# Mutating a minibinder against a Rhodocyclales PIN domain protein

The binder covers a mostly helical surface on a PIN domain-containing protein from Rhodocyclales, where a patch of aromatic side chains is bordered by acidic and basic residues. The binder itself has 65 residues and three helices. All structures and effects on binding described here are inferred by computation, not observed in experiments.

Target sequence: MATYALPTPLPAGLPVVLDTNAVLSLWMFEDPALARLRAAIEGGAFTLFTRDDCLGELARVLAYSQFKQTPERQAEIAAAYRARCTLAPTCETPACELPACLDRDDQKFLELARDSGARALVTRDKLVLKLGRRPVIAARFAILSPERLQSLLAPQT

Starting binder sequence: QELDISEEELDGMMDVAPDYGAESFYEQLLIIKTAVRSGNLSEEQRRAMKDALEKIKAMLDYLQQ

A model of the two together, with the target as the first chain:
């Protein structure tokens, strides 16, 4: 009873928000453990929402020198992700007040999930995952790892 | 073992890392943890992330004195 219950099998076009780390796992690092989820997203299984500040964070993080991505590869990843996403509308009157995510960059992803109508926010951040049990969030969307979302995909036929 | 650090050691660093503001030590460590879990780093990426991790560790040690 602690979190929002996603149906199994997942409905076509389930609305989803990915945090920056999930995007990196999927398309910069190409984590082999997430190959099924990556293929499902690329095949259109989900409706991905983003907003401009989340896209700005992705662009900035892709440019981190330790990732050794050429400017061309950075632009390729960012453009491909943007093309998979729908921009969420600006919300002037939020439906609820959210729990604080400390003053970290991940507050915008909770706001995006609330305001886009997403049913899932995908993250590996344990502090954010714990917020999925808060009643205001559990009534609206799940917060789960990319591995957990992948485990809910229907077997291929 | 991409970076000669365990997930447990990374988790310990994240427990004490400041976690507010853009590019927080907490967020950088979470990204490094993601990189370690992928097991799919080039040698150039591995060296650069090891260097970044060592700088964060030094700064966290300084802040805890």
């Amino acid at each position: 009873m602690a979190t929002y219950a996603l149906p199994t099998p997942l409905p076509a076009g389930l609305p989803v928000v990915l945090d920056t780390n999930a995007v990196l796992s999927l398309w910069m690092f190409e984590d082999p453990a997430l190959a099924r989820l990556r293929a499902a997203i690329e095949g259109g299984a989900f409706t991905l929402f983003t907003r401009d500040d989340c896209l700005g964070e992705l662009a900035r993080v892709l440019a981190y020198s330790q990732f050794k991505q050429t400017p061309e590869r950075q632009a390729e990843i960012a453009a491909a992700y943007r093309a998979r996403c729908t921009l969420a509308p600006t919300c002037e009157t939020p439906a609820c007040e959210l729990p604080a995510c400390l003053d970290r960059d991940d507050q915008k992803f909770l706001e995006l999930a609330r305001d886009s109508g997403a049913r899932a926010l995908v993250t590996r951040d344990k502090l954010v995952l714990k917020l999925g049990r808060r009643p205001v969030i559990a009534a609206r969307f799940a917060i789960l790892s990319p591995e957990r979302l992948q485990s809910l995909l229907a077997p291929q036929t | 073992q991409e970076l000669d650090i365990s997930e447990e050691e990374l988790d310990g660093m994240m427990d004490v890392a400041p976690d507010y503001g853009a590019e927080s030590f907490y967020e950088q460590l979470l990204i490094i943890k993601t990189a370690v879990r992928s097991g799919n780093l080039s040698e150039e990426q591995r060296r650069a992330m090891k260097d970044a991790l060592e700088k964060i560790k030094a700064m966290l040690d300084y802040l805890q004195q």

Each mutant is compared with the parent sequence, the best design so far, and its mutations are carried forward only if it ranks higher.

## 1. Q45E

Binder Q45, in helix 3, hydrogen-bonds to the backbone of target F67 and rests against F67 and K68. With glutamate here, predicted binding is weaker, and the model finds no reliable pose. Glutamate has a similar shape but cannot donate a hydrogen bond, which may cost it the backbone contact.

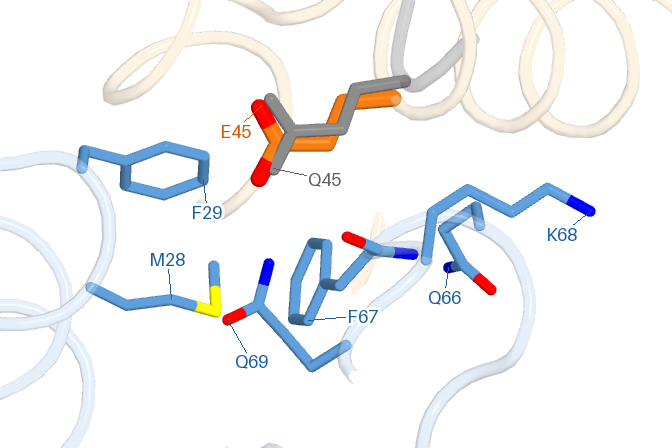
Q45E laid onto the parent's pose, with the old side chain gray, the new one orange, and target residues including F67 and K68 blue. Throughout, dashed lines are the polar contacts of just the one model drawn; the text follows the consensus of the predictions, so the two can differ.

## 2. E44W

Next door, binder E44 lies against target K68. The tryptophan mutant ranks far lower and cannot be placed with confidence. A flexible acid probably suits the neighboring lysine better than a bulky, uncharged ring does.

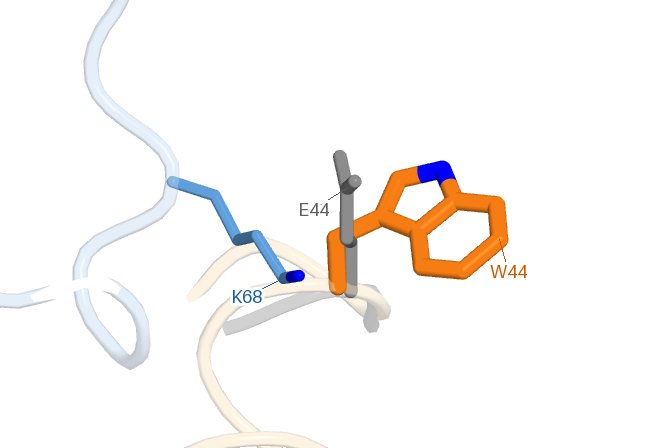
E44W beside target K68.

## 3. A22K and Y26K

Binder A22, in a loop, only grazes target D105, while Y26 in helix 2 hydrogen-bonds to target D125 and contacts L127. The double mutant comes out far behind in the prediction. Lysines might seem well matched to these aspartates, yet no dependable pose emerges. Losing the tyrosine's contacts may matter, but either mutation could be responsible.

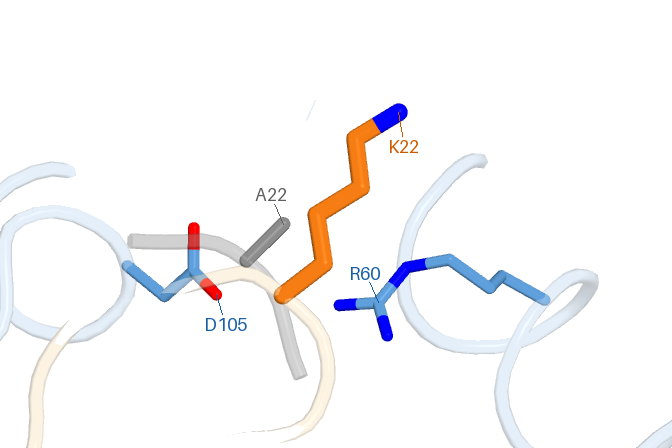
A22K near target R60 and D105.

## 4. K33G

In helix 2, binder K33 sits close to another positive charge, target K126. The glycine mutant is expected to be a weaker binder, and its placement is uncertain. Any relief from repulsion may be outweighed by exchanging a good helix former for a poor one.

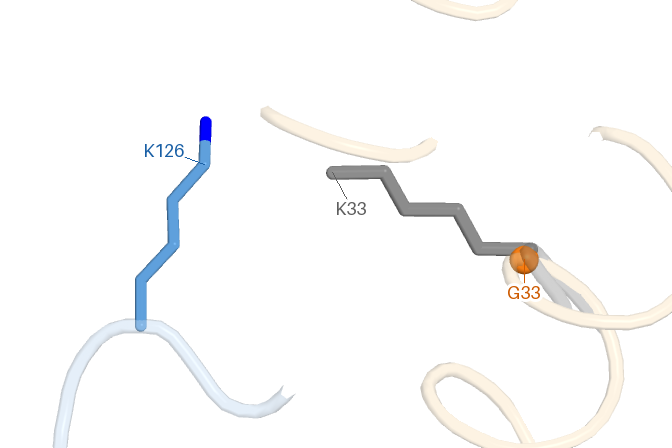
K33G laid onto the parent's pose, near target K126.

## 5. E23F

Binder E23, early in helix 2, forms a salt bridge with target R60 and touches Y64. Phenylalanine leaves the ranking about the same, so it is not kept. The ring finds no steady partner, while binder R37 gains contact with target R124. The salt bridge appears dispensable, or its loss is offset.

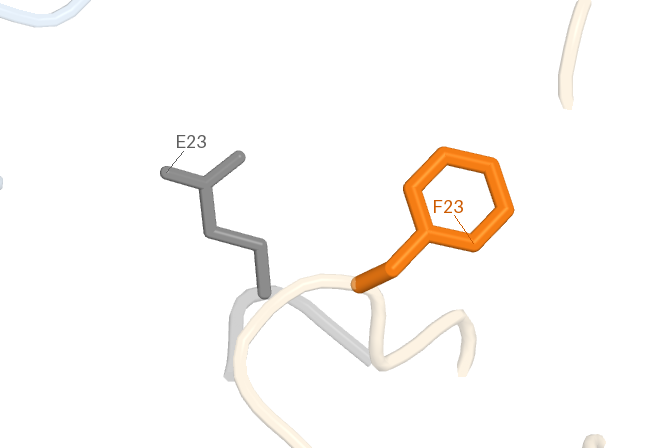
E23F, with the parent laid onto the new pose and no target residue near enough to draw.

## 6. A48F

The methyl group of binder A48, in helix 3, nestles against target Q66 and K68. By the model, the phenylalanine mutant is much less likely to bind. No convincing complex forms, perhaps because the ring needs more room than this spot offers.

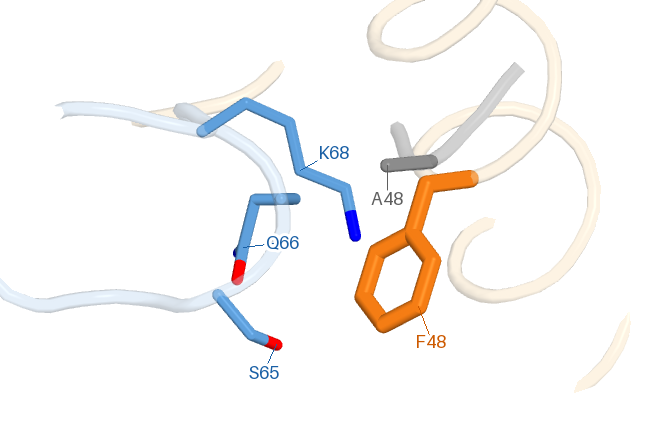
A48F beside target S65, Q66 and K68.

## 7. A52Y

One turn along helix 3, binder A52 has no consistent contact with the target. Tyrosine here ranks lower and leaves the pose unresolved. The parent's contacts do not explain the loss.

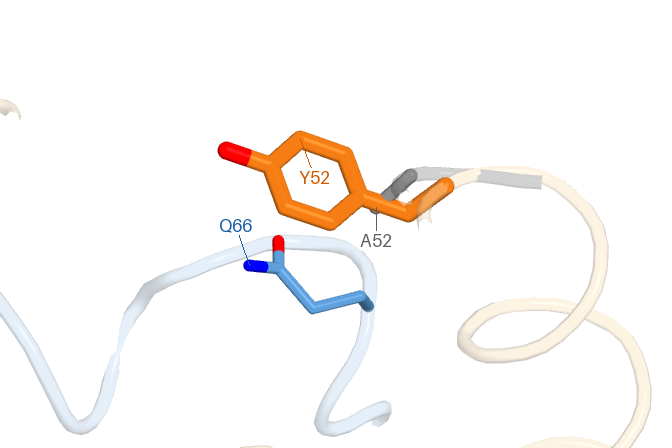
A52Y near target Q66.

## 8. A48L

Leucine now replaces binder A48, the alanine against target Q66 and K68. Predicted binding is far weaker, with no trustworthy pose. Aromatic and aliphatic replacements both do badly, suggesting that size is the problem.

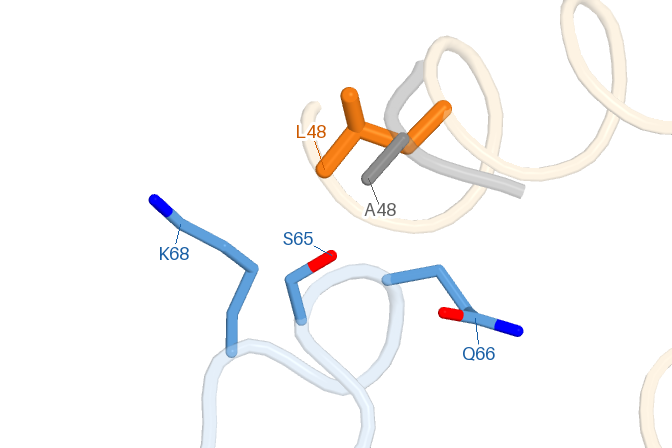
A48L beside target S65, Q66 and K68.

## 9. Y26F

Binder Y26 lies against target D125 and L127, and this mutation removes only the hydroxyl that hydrogen-bonds to D125. The mutant comes out behind in the prediction and lacks a well-defined pose. Since the ring remains, the polar link to D125 probably contributes.

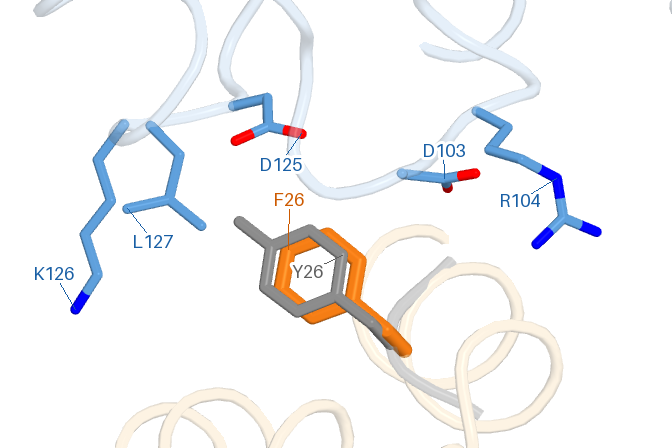
Y26F among target residues including D125, K126 and L127.

## 10. K33H

Histidine takes the place of binder K33, near the like charge of target K126. The model makes this mutant less likely to bind and cannot settle its position. Two ways of reducing the charge have now lost ground, possibly because lysine supports the helix better than either replacement.

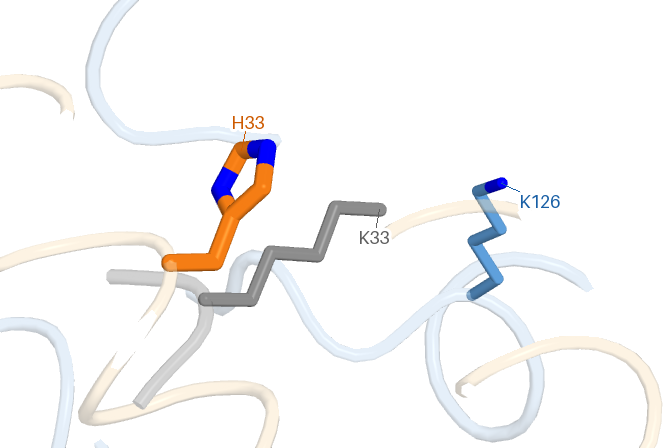
K33H near target K126.

## 11. L30Y and T34Q

Both positions lie in binder helix 2. L30 touches target D125 and has a backbone hydrogen bond with N21, while T34 hydrogen-bonds to target N21 and contacts S25 and F29. The pair ranks far lower, without a credible pose. Two larger side chains may crowd the center of the interface, though their effects cannot be separated.

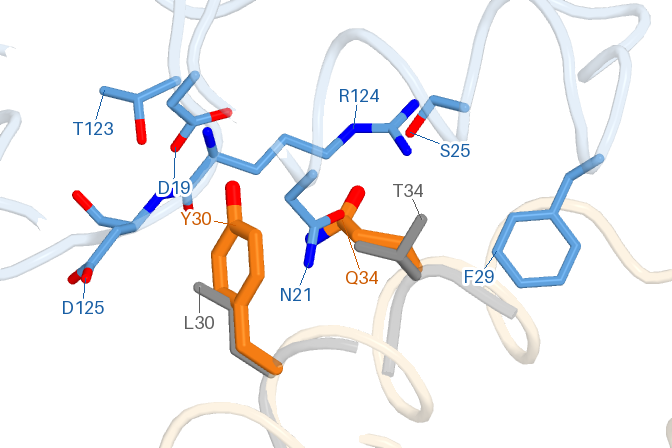
L30Y and T34Q laid onto the parent's pose, near target N21, S25, F29 and D125.

## 12. E23D and T34N

Binder E23 pairs with target R60 and touches Y64, and binder T34 meets target N21, S25 and F29. Predicted binding is essentially unchanged, and the parent sequence stays. The pose, however, is different: D23 just brushes target E147, and N34 has no stable contact. A similar rank therefore need not mean that the original interface tolerates the mutations.

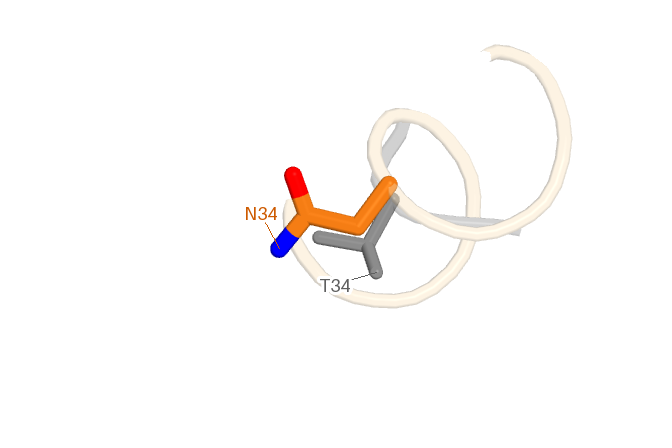
T34N, with the parent laid onto the new pose and no target residue within drawing range.

## 13. A35V

Binder A35, in helix 2, sits against the ring of target F29. The valine mutant is expected to be a much weaker binder, and no clear pose is found. Its branched side chain may be too wide for this contact, and it is also less suited to a helix.

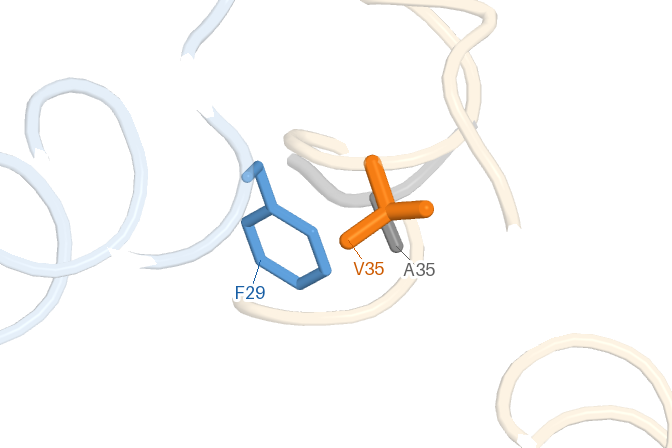
A35V laid onto the parent's pose, beside target F29.

## 14. T34I

Binder T34 hydrogen-bonds to target N21 and lies against N21, S25 and F29. Isoleucine comes out ahead in the prediction, and T34I joins the parent sequence.

I34 gives up the hydrogen bond but keeps all three neighbors and also reaches target R124. Elsewhere, binder N40 gains a hydrogen bond to the backbone of target E30. Isoleucine branches as threonine does but offers more nonpolar surface, so better packing probably more than repays the lost bond.

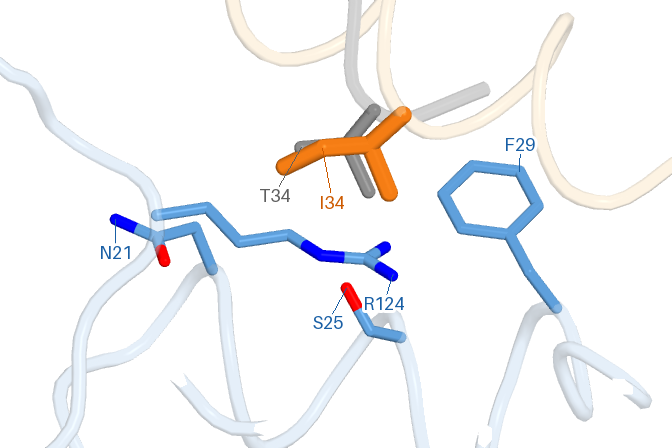
T34I among target N21, S25, F29 and R124.

## 15. E27D and L30P

In helix 2 of the new parent sequence, E27 is near the like charges of target D105 and D106, and L30 contacts target R124 and D125. This mutant ranks far lower and has no reliable placement. Proline in mid-helix is a likely cause because it interrupts backbone hydrogen bonding, although E27D may contribute.

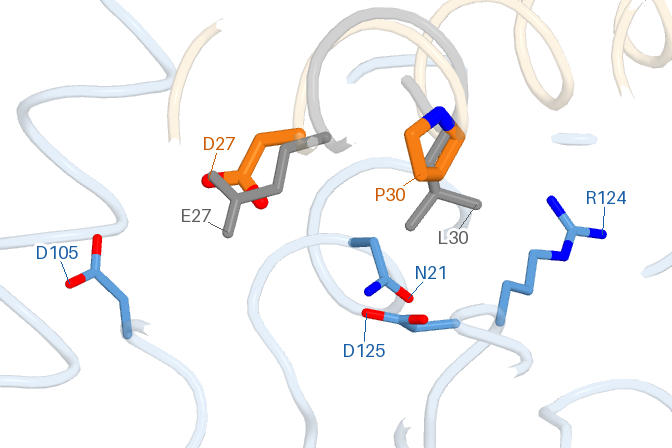
E27D and L30P laid onto the parent's pose, near target N21, D105, R124 and D125.

## 16. D11A and Y20A

In binder helix 1, D11 only skims target K126, and Y20 has no lasting target contact. The double mutant comes out about level in the prediction and is not retained.

Neither alanine engages the target. Binder E23 shifts from target Y64 to D103, binder Q28 picks up Y64, and binder D19 loses target L127. The two replaced side chains seem to add little in this parent.

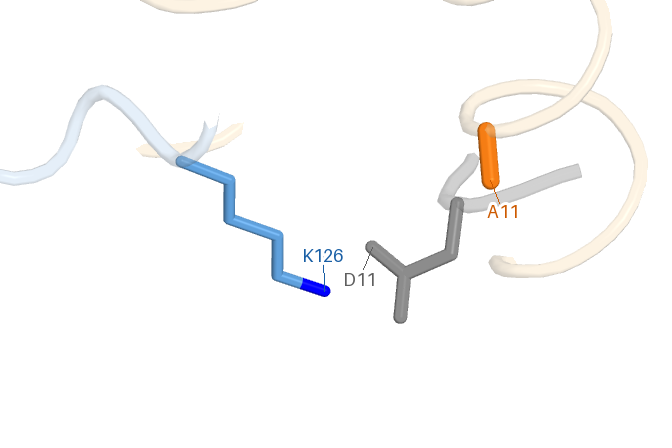
D11A near target K126.

## 17. P18H and Y26R

Binder P18, in helix 1, makes no steady contact, while Y26 hydrogen-bonds to target D125 and rests on D125 and L127. Predicted binding is far stronger, and both mutations enter the parent sequence.

H18 now lies against target L102 and L127, and R26 forms a salt bridge with D125 while still touching L127. Binder E23 again moves from target Y64 to D103, and binder D19 loses L127.

Arginine's broad charged group can donate hydrogen bonds to aspartate, which phenylalanine could not. Histidine adds contact surface, and removing proline may help the helix. Neither mutation is tested alone, so the credit cannot be divided. The earlier lysine at position 26 had the same charge, but it has a shorter reach and came with A22K.

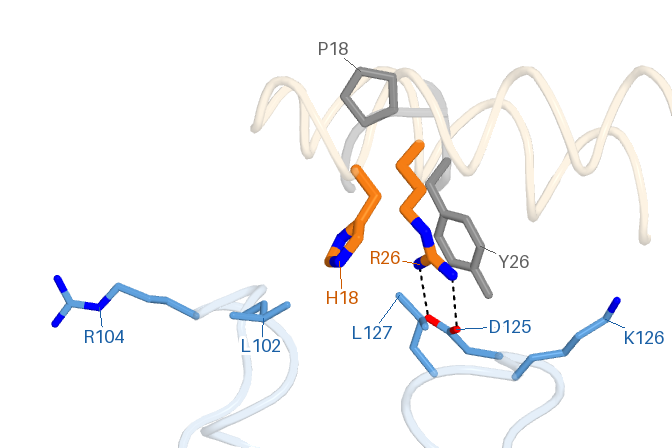
P18H and Y26R with target residues including L102, D125 and L127.

## 18. Q28T and I34S

In helix 2, binder Q28 contacts target Y64 and hydrogen-bonds to Q66, while I34 fits against target N21, S25, F29 and R124. Shortening both makes binding much less likely, by the model, and no firm pose remains. Serine probably loses isoleucine's packing, and threonine may fall short of Q66. Either could account for the drop.

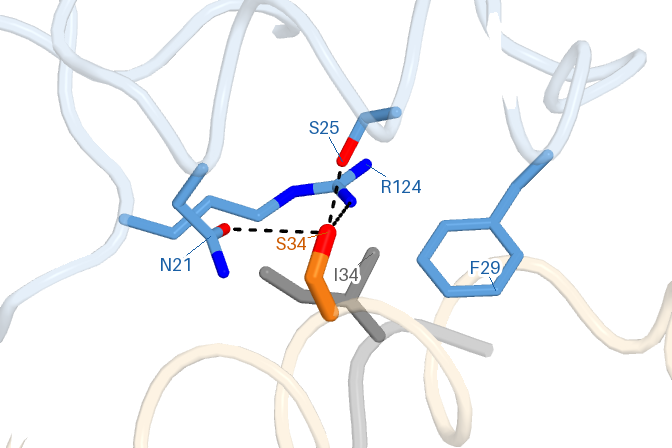
I34S among target N21, S25, F29 and R124.

## What this target wants from a binder

The best design carries P18H, Y26R and T34I. It is expected to be a far stronger binder than the starting design, and its interface is predicted with confidence.

Final binder sequence: QELDISEEELDGMMDVAHDYGAESFREQLLIIKIAVRSGNLSEEQRRAMKDALEKIKAMLDYLQQ

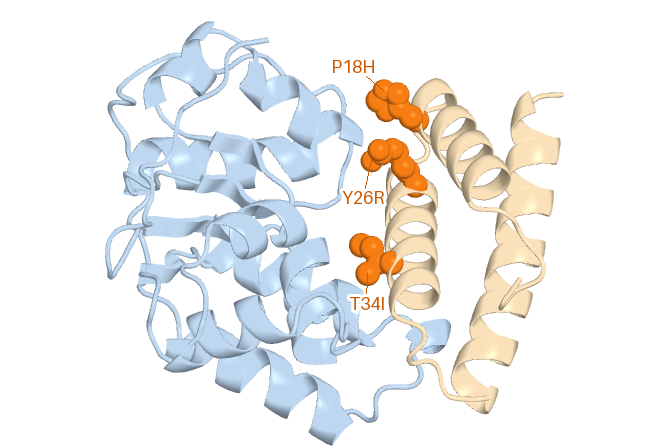
The final complex, with the target pale blue, the binder pale orange, and the side chains changed by P18H, Y26R and T34I as orange spheres.

The predictions favor a nonpolar center around target F29 and F67, supplied by binder I31, I34, A35, L41 and M49, with L30 nearby against target N21 and D125. Isoleucine at position 34 is the one gain traced to a single mutation. At target L102, D125 and L127, the favored combination is histidine at binder position 18 for packing and arginine at 26 for a salt bridge. On the other flank, the model prefers glutamine at 45, which can donate a hydrogen bond to the target's backbone.

The predictions also favor keeping alanine at binder positions 35, 48 and 52, glutamate at 44, and lysine at 33 despite its like-charged neighbor. Positions 11, 20 and 23 appear more forgiving. The changes to avoid, by the model, are extra bulk where alanine already meets the target and, more tentatively, helix-breaking residues in helix 2 or shorter side chains at 28 and 34 together.